# Substitutions in a minibinder against a Rhodobacterales response regulatory domain

The target was a response regulatory domain-containing protein from Rhodobacterales.

Target sequence: MNVLIVESQDHLGALWQRHLERQGAIVSRATSQEDAIASLYSRDFDVIVLDLVLEQGSALAVSDFASYRRPKARVIFVTNTSFFSDGSIFAHSPNACAFVQSSTPPEDLAAMIEHYAAAR

Starting minibinder sequence: GKVTIPDKYGNLLAVSRGDLRRFLRQIRAVVNPRRRRAVDERLRKLEAARTPKELAEVAVWTLLFADLVARINPRVARLLDDFKRETRVPQ

Here is the predicted structure of the unmutated complex.
């Protein structure tokens, strides 16, 4: 299972990476739009864990590029804001399959990622 | 304060809680009752946001909503253009 984590906060990205690697995932990290797009250009991923707010660039631009270059990759957005029920993010991101809070226990995030990777 | 977020074209917008509240109220005045409920949800989440990152998240959700509505509502399209012009950070 190949996972790309796009997260500007280094400690959070490292935490998720550690738990996913313990579950047997091959993990790549990006901290910006530019780094994420470079990774998506060069290789396949089963799941992209994508923080909605990046310090550099746009998470939506990353998701748009993934839909074009890696259309089979599933996107899980990370947001601390309570979820909106109107589905607006799924209207703009065809690869999106879920969103989670950054406070989600890493074990639960890893289980969600494995689920969406298998359910393809 | 203000948070900086990109729009869908990569332009940086510097927005405050007050900027977002004013924008959402302007949209509310020109949309139908179903869209007003979506605006009111965003207003509630705006006032509940406690960190700069949460404020930025509300801003992104607001731009997604406004962009979707602007496609079918010319008054919202004008409000969105004005909002972007007023908050845009030169790059």
């Amino acid at each position: 299972m190949n996972v790309l984590i796009v997260e500007s906060q280094d400690h959070l990205g490292a935490l998720w990476q550690r738990h996913l690697e313990r579950q047997g995932a091959i993990v790549s990290r990006a901290t910006s739009q530019e780094d994420a797009i470079a990774s998506l250009y060069s290789r396949d991923f089963d799941v992209i864990v994508l923080d909605l707010v990046l310090e550099q660039g746009s998470a939506l631009a990353v998701s748009d590029f993934a839909s074009y270059r890696r259309p089979k990759a599933r996107v899980i957005f990370v947001t601390n804001t309570s979820f909106f029920s109107d589905g607006s993010i799924f209207a703009h991101s065809p690869n999106a399959c879920a969103f989670v809070q950054s406070s989600t226990p890493p074990e639960d995030l890893a289980a969600m990622i494995e689920h969406y990777a298998a359910a393809r | 304060g203000k948070v900086t977020i990109p729009d869908k074209y990569g332009n940086l917008l510097a927005v405050s809680r007050g900027d977002l509240r004013r924008f959402l109220r302007q949209i509310r005045a020109v949309v139908n009752p179903r869209r007003r409920r979506a605006v009111d949800e965003r207003l509630r989440k705006l006032e509940a946001a406690r960190t700069p990152k949460e404020l930025a998240e509300v801003a992104v959700w607001t731009l997604l909503f406004a962009d979707l509505v602007a496609r079918i509502n010319p008054r919202v399209a004008r409000l969105l253009d004005d909002f972007k012009r007023e908050t845009r950070v030169p790059q």

All structures and binding outcomes described here were computed, and none was measured.

## Trial 1: L64Q

Leu64, in the binder's third helix, rested against the target's Leu60, Ile89 and His92. With glutamine in its place, the design was predicted to bind more weakly, and the starting design remained the parent sequence. The variant could not be placed reliably on the target, but a polar amide probably suited this largely hydrophobic patch less well than leucine.

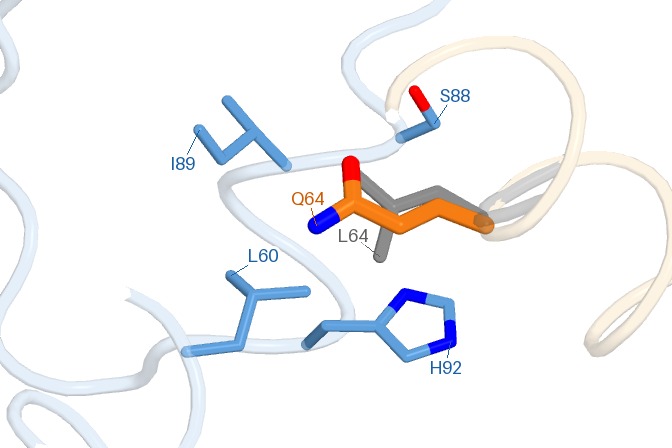
L64Q laid onto the earlier design's pose, with the old side chain in gray, the new one in orange, and target residues Leu60, Ser88, Ile89 and His92 in blue. In every panel, a dashed line is a polar contact in that particular model; the text follows the consensus of the predictions, so the two can differ.

## Trial 2: W61V

One turn away on the same helix, the binder's Trp61 lay against the target's Phe84 and Ile89. Shrinking it to valine was predicted to improve binding, and W61V was carried forward. Val61 touched target Phe83, while binder Ala38 and Lys53 gained packing with target Asp86 and Val53, respectively. Removing the bulky indole may have let both helices settle more comfortably.

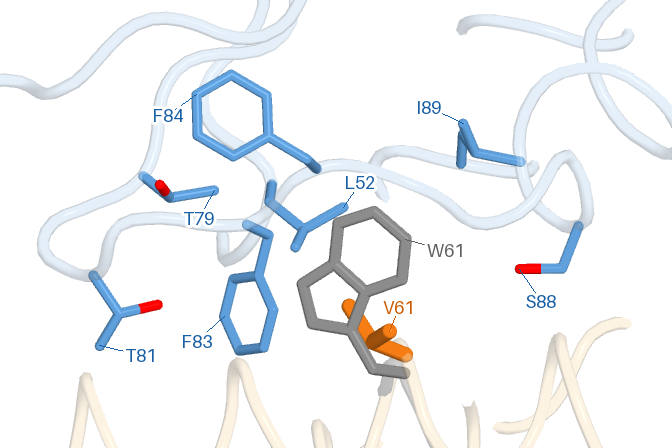
W61V among target residues including Leu52, Phe83, Phe84 and Ile89.

## Trial 3: E57F

Glu57, in the binder's third helix, sat near the like-charged target Asp51. It also packed against the target's Leu52, Val53, Thr79 and Asn80, and hydrogen-bonded to Thr81 and the backbone of Asn80 and Thr81. Phenylalanine here was predicted to impair binding severely and was dropped. No dependable pose emerged, though the likely cost was the hydrogen bonding, which a phenyl ring cannot supply.

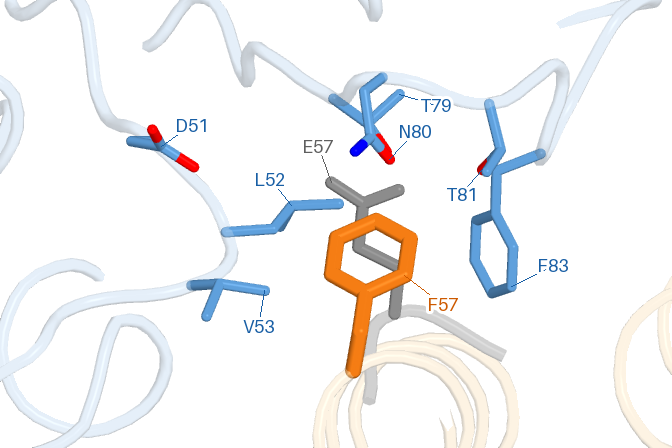
E57F with target Asp51, Leu52, Val53, Thr79, Asn80 and Thr81.

## Trial 4: K45G

Lys45, in the binder's second helix, touched target Ser82 and Phe83 and hydrogen-bonded to the Ser82 backbone. The glycine variant was predicted to bind more tightly and became the parent sequence.

Gly45 made no lasting contact, and the binder shifted. Its Asp7 gained a backbone hydrogen bond with target Ser58, and its Lys8 reached target Leu60 and Asp64, while its Arg42 lost a salt bridge to target Asp86 and a hydrogen bond to Ser88. Glycine usually destabilizes a helix, so the benefit probably came from the repositioning.

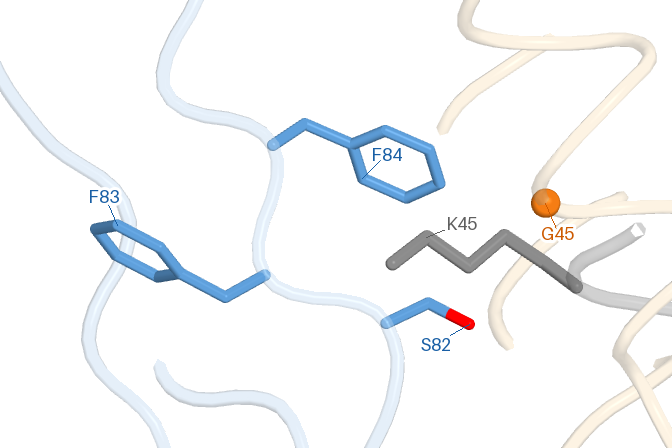
K45G beside target Ser82, Phe83 and Phe84.

## Trial 5: P6T

Pro6, in the binder's first strand, leaned on target Ser58. Threonine left predicted binding about the same, so proline stayed. Thr6 touched target Gly57 and Ser58 and made a backbone hydrogen bond with Ser58, but binder Asp7 lost its own bond to that residue. One interaction may simply have replaced the other.

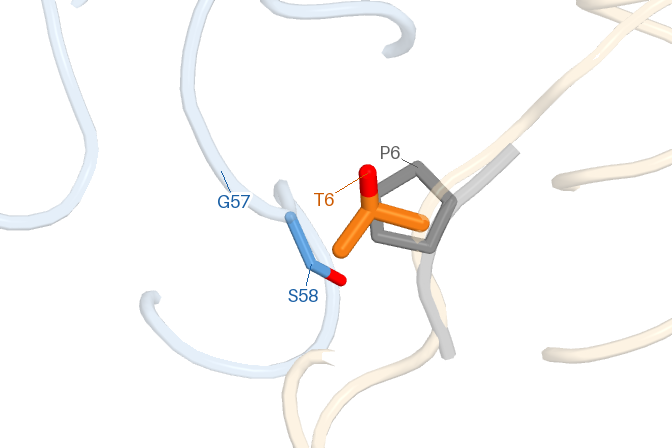
P6T next to target Gly57 and Ser58.

## Trial 6: R42M

In the parent sequence, Arg42 of the second helix now lay against target Phe84. With methionine there, the binder was predicted to bind much more tightly, and the substitution was kept. Met42 packed against target Ile89, and binder Arg35 and Ala38 gained contacts with target His92 and Ser88, respectively. The arginine had already lost its salt bridge, and a flexible nonpolar side chain plausibly suited these hydrophobic surroundings better than an unpaired charge.

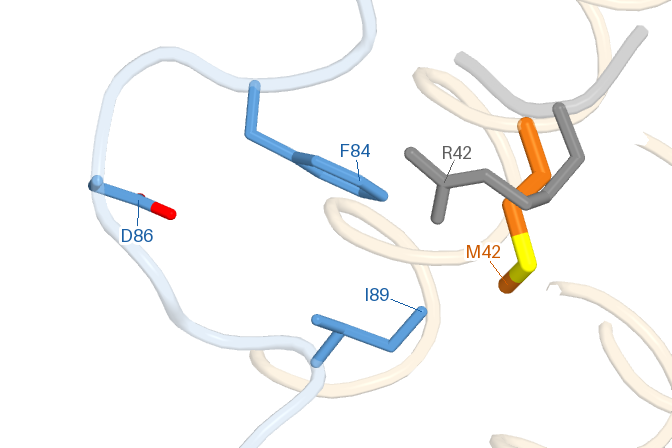
R42M with target Phe84, Asp86 and Ile89.

## Trial 7: P6K and V61L

Two binder residues changed together: Pro6, which touched target Ser58, and Val61, which by now sat against target Leu52, Phe83 and Phe99. The pair was predicted to impair binding, and neither substitution was retained. Lys6 made a backbone hydrogen bond with target Ser58, while Leu61 exchanged target Leu52 for Ile89. Binder Ala38 lost contact with target Ser88. Crowding by leucine was a possible cause, but this trial alone could not separate the two substitutions.

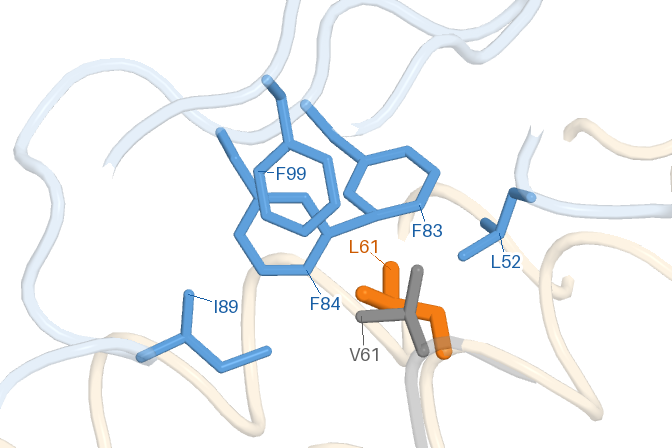
V61L amid target Leu52, Phe83, Phe84, Ile89 and Phe99.

## Trial 8: R35T and V61Y

Arg35, in the binder's second helix, packed against target His92 and hydrogen-bonded to it, while binder Val61 touched target Leu52, Phe83 and Phe99. The variant with threonine and tyrosine at these positions was predicted to bind more weakly and was set aside.

Thr35 only grazed target Ile89, and Tyr61 lay against target Phe84, Phe90 and Phe99. Some packing was gained nearby, but binder Arg71 lost its salt bridge to target Asp64. The missing polar contacts, the larger ring or both could have been responsible.

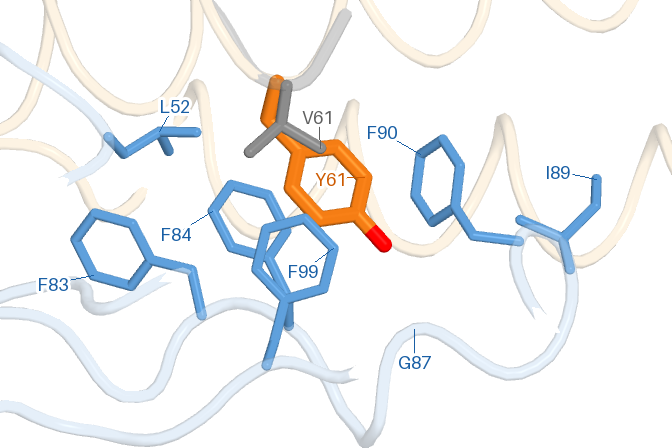
V61Y with target residues including Leu52, Phe83, Phe84, Phe90 and Phe99.

## Trial 9: D7A

Asp7, in the binder's first strand, formed a backbone hydrogen bond with target Ser58. The alanine variant was predicted to bind far more weakly, so aspartate stayed. Ala7 scarcely reached Ser58, and the bond was gone. Alanine has the same backbone groups, so aspartate may have helped indirectly by holding the strand in position. The contacts did not fully explain so large a loss.

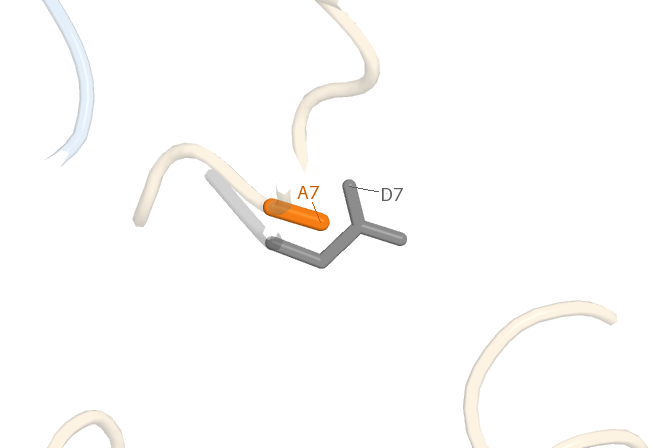
D7A, with no target residue near enough to be drawn.

## Trial 10: L63Y

The binder's Leu63, in the third helix, met target Leu60. Tyrosine was predicted to impair binding and was not adopted. Tyr63 still touched Leu60, and binder Pro6 even gained a backbone hydrogen bond with target Ser58, so the contacts offered no clear explanation.

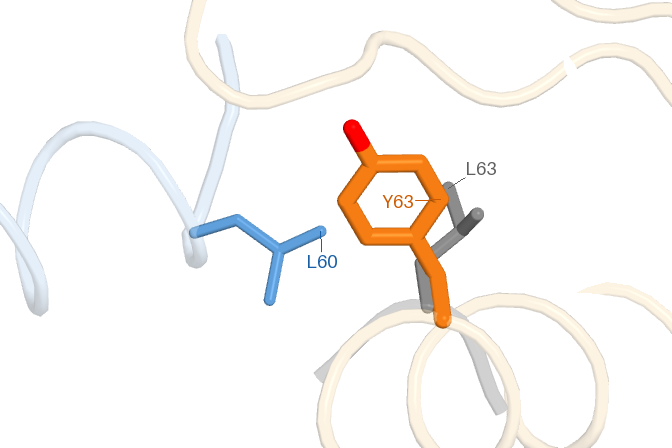
L63Y beside target Leu60.

## Trial 11: V61L

Here leucine alone replaced binder Val61, the neighbor of target Leu52, Phe83 and Phe99. This design was predicted to bind more weakly, and valine remained. Leu61 touched target Phe83, Phe84, Ile89 and Phe99 but not Leu52, and binder Ala38 again lost target Ser88.

V61L could therefore have accounted for the result of trial 7 without P6K. Together with the tryptophan and tyrosine variants, this suggested a site that preferred a compact side chain, even when a larger one reached additional residues.

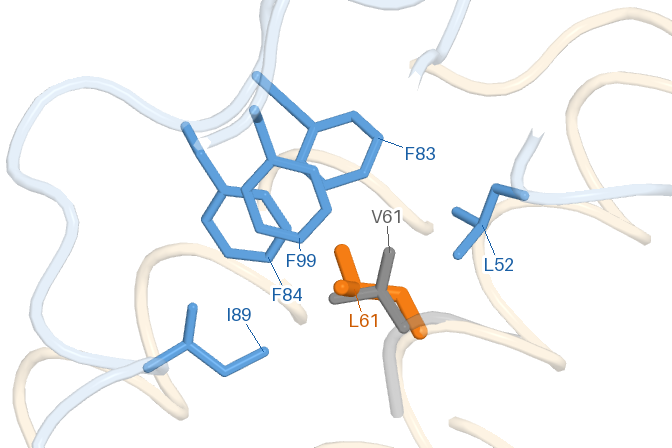
V61L surrounded by target Leu52, Phe83, Phe84, Ile89 and Phe99.

## Trial 12: R37P

Arg37, in the binder's second helix, only brushed target Asp86. Proline made no appreciable difference to predicted binding, and the parent sequence stood. Pro37 had no persistent target contact. Binder Glu41 gained a hydrogen bond to the backbone of target Ser85, and binder Ala48 took over from Val61 against target Phe83. Position 37 seemed to contribute little, although proline within a helix generally carries a folding risk.

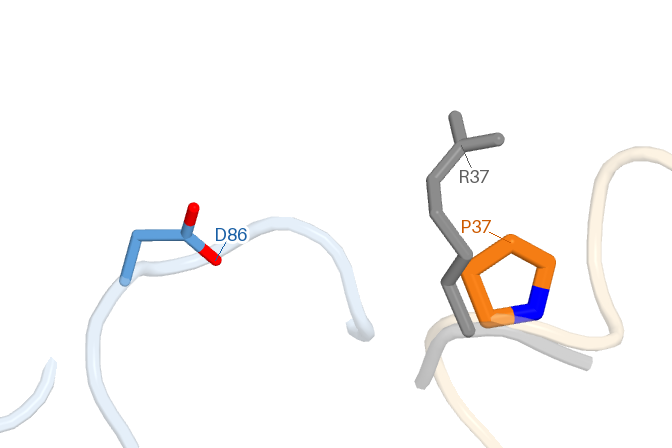
R37P near target Asp86.

## Trial 13: K8S

Lys8, in a binder loop, lay along target Leu60 and Asp64 and formed a salt bridge with the latter. Shortening it to serine was predicted to impair binding, so lysine was retained. Ser8 still touched Leu60 but no longer engaged Asp64, presumably because it lacked both the reach and the positive charge.

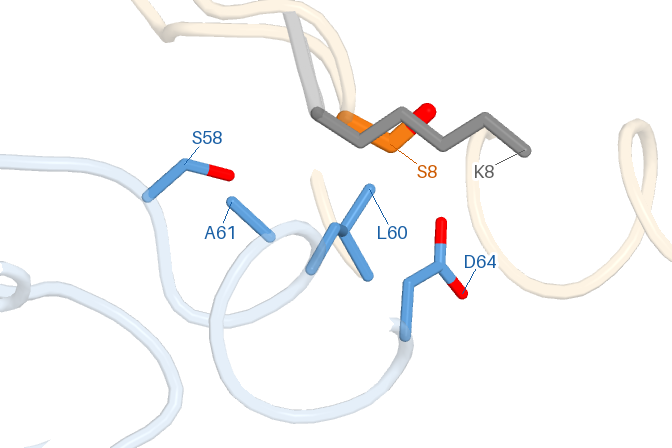
K8S with target Ser58, Leu60, Ala61 and Asp64.

## Trial 14: E57K

This substitution reversed the charge of binder Glu57, which sat near target Asp51, packed against target Leu52, Thr79 and Asn80, and hydrogen-bonded to Asn80 and Thr81. The variant was predicted to bind much more weakly and was discarded.

Lys57 touched target Val53 and Asn80, but made none of those hydrogen bonds and no salt bridge to Asp51. The binder also moved, and its Asp7 lost the bond with target Ser58. As with E57F, glutamate's hydrogen bonds appeared to be worth more than relief from a nearby like charge.

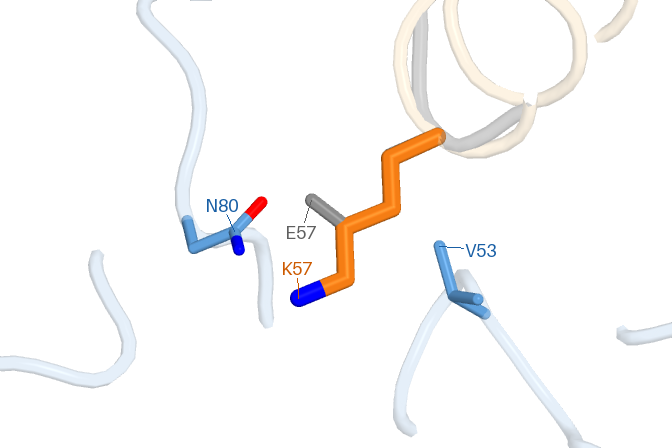
E57K with target Val53 and Asn80, the old binder laid onto the new pose.

## Trial 15: R35D and K53R

Binder Arg35 packed against and hydrogen-bonded to target His92, while Lys53, in the binder's third helix, made only glancing contact with target Asp51, Val53 and Asn80. Together, aspartate at 35 and arginine at 53 were predicted to improve binding, and both entered the parent sequence.

Asp35 preserved both interactions with target His92, and Arg53 formed a salt bridge with target Asp51 while packing against Val53. Binder Ala48 and Ala49 also met target Phe83, although Val61 lost it. The new salt bridge was a plausible contributor, but neither substitution was tried alone, so the gain belonged to the pair.

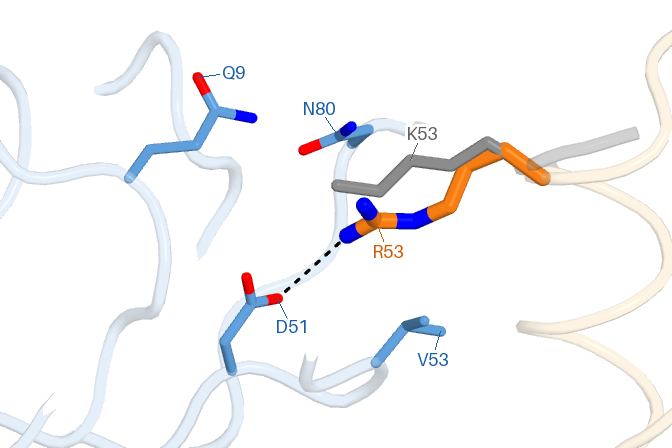
K53R with target Gln9, Asp51, Val53 and Asn80.

## Trial 16: P6L

Binder Pro6, still resting on target Ser58, was changed to leucine. The variant was predicted to bind about as tightly as the parent sequence and was not taken forward. Leu6 touched target Gly57 and made a backbone hydrogen bond with Ser58. Threonine had also been neutral, which suggested a fairly tolerant position.

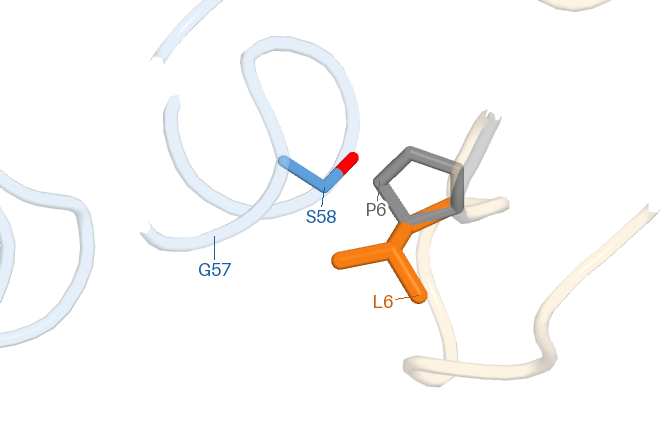
P6L alongside target Gly57 and Ser58.

## Trial 17: K8Y

Tyrosine replaced binder Lys8, which packed against target Leu60 and Asp64 and paired with the charge of Asp64. The substitution was predicted to impair binding, and lysine stayed. Tyr8 kept both packing contacts but lost the salt bridge. Since a small and a large uncharged residue had each fallen short, the charge was probably what mattered.

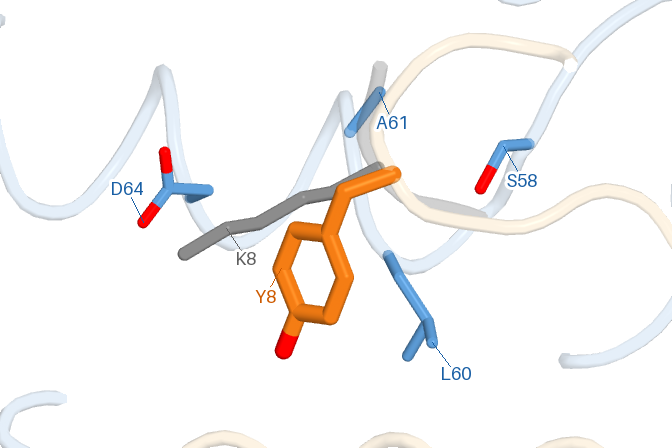
K8Y near target Ser58, Leu60, Ala61 and Asp64.

## Trial 18: R37E

Binder Arg37, now just skimming target Ser88, was changed to glutamate. Predicted binding was essentially unchanged, and the parent sequence was kept. Glu37 sat near the like-charged target Asp86 without an evident penalty, perhaps because water screened the charges at the edge of the interface.

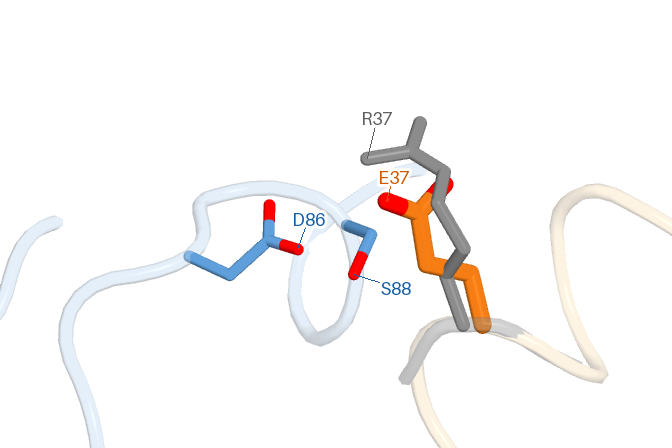
R37E beside target Asp86 and Ser88.

## The final design and what the predictions favor

The best design carried R35D, R42M, K45G, K53R and W61V. It was predicted to bind far more tightly than the starting design, and its interface was modelled with confidence.

Final sequence: GKVTIPDKYGNLLAVSRGDLRRFLRQIRAVVNPRDRRAVDEMLRGLEAARTPRELAEVAVVTLLFADLVARINPRVARLLDDFKRETRVPQ

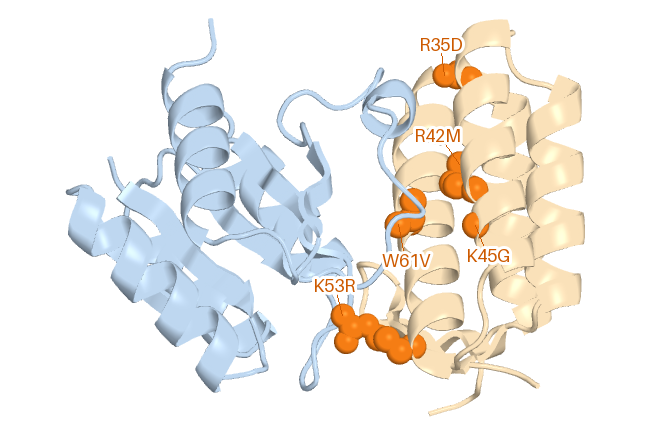
The whole final complex, with the target in pale blue, the binder in pale orange and the side chains that differ from the start as orange spheres.

The predictions favored a hydrophobic center built from modestly sized side chains on the binder's third helix. Val61 fitted among target Leu52, Phe84, Ile89 and Phe99, Leu63 met target Leu60, and Leu64 covered target Leu60 and Phe77. On the binder's second helix, glycine was preferred to lysine at 45 and, with that glycine present, methionine was strongly preferred to arginine at 42.

Around this center, the predictions favored specific polar partners. The largest losses came from replacing binder Glu57, which in the final design hydrogen-bonded to target Thr79 and the Asn80 backbone, and binder Asp7, which made a backbone hydrogen bond with target Ser58. The target's acidic residues were met by positive side chains, with binder Lys8 and Arg71 pairing with Asp64 and binder Arg53 with Asp51. Arg71 was never varied, however, and Arg53 was tried only together with binder Asp35, the partner of target His92.

The changes to avoid, by these predictions, were larger residues at binder position 61, tyrosine at 63, a polar residue such as glutamine at 64, loss of the positive charge at 8, and loss of Asp7 or Glu57. Positions 6 and 37 tolerated the single substitutions tried but offered no predicted gain.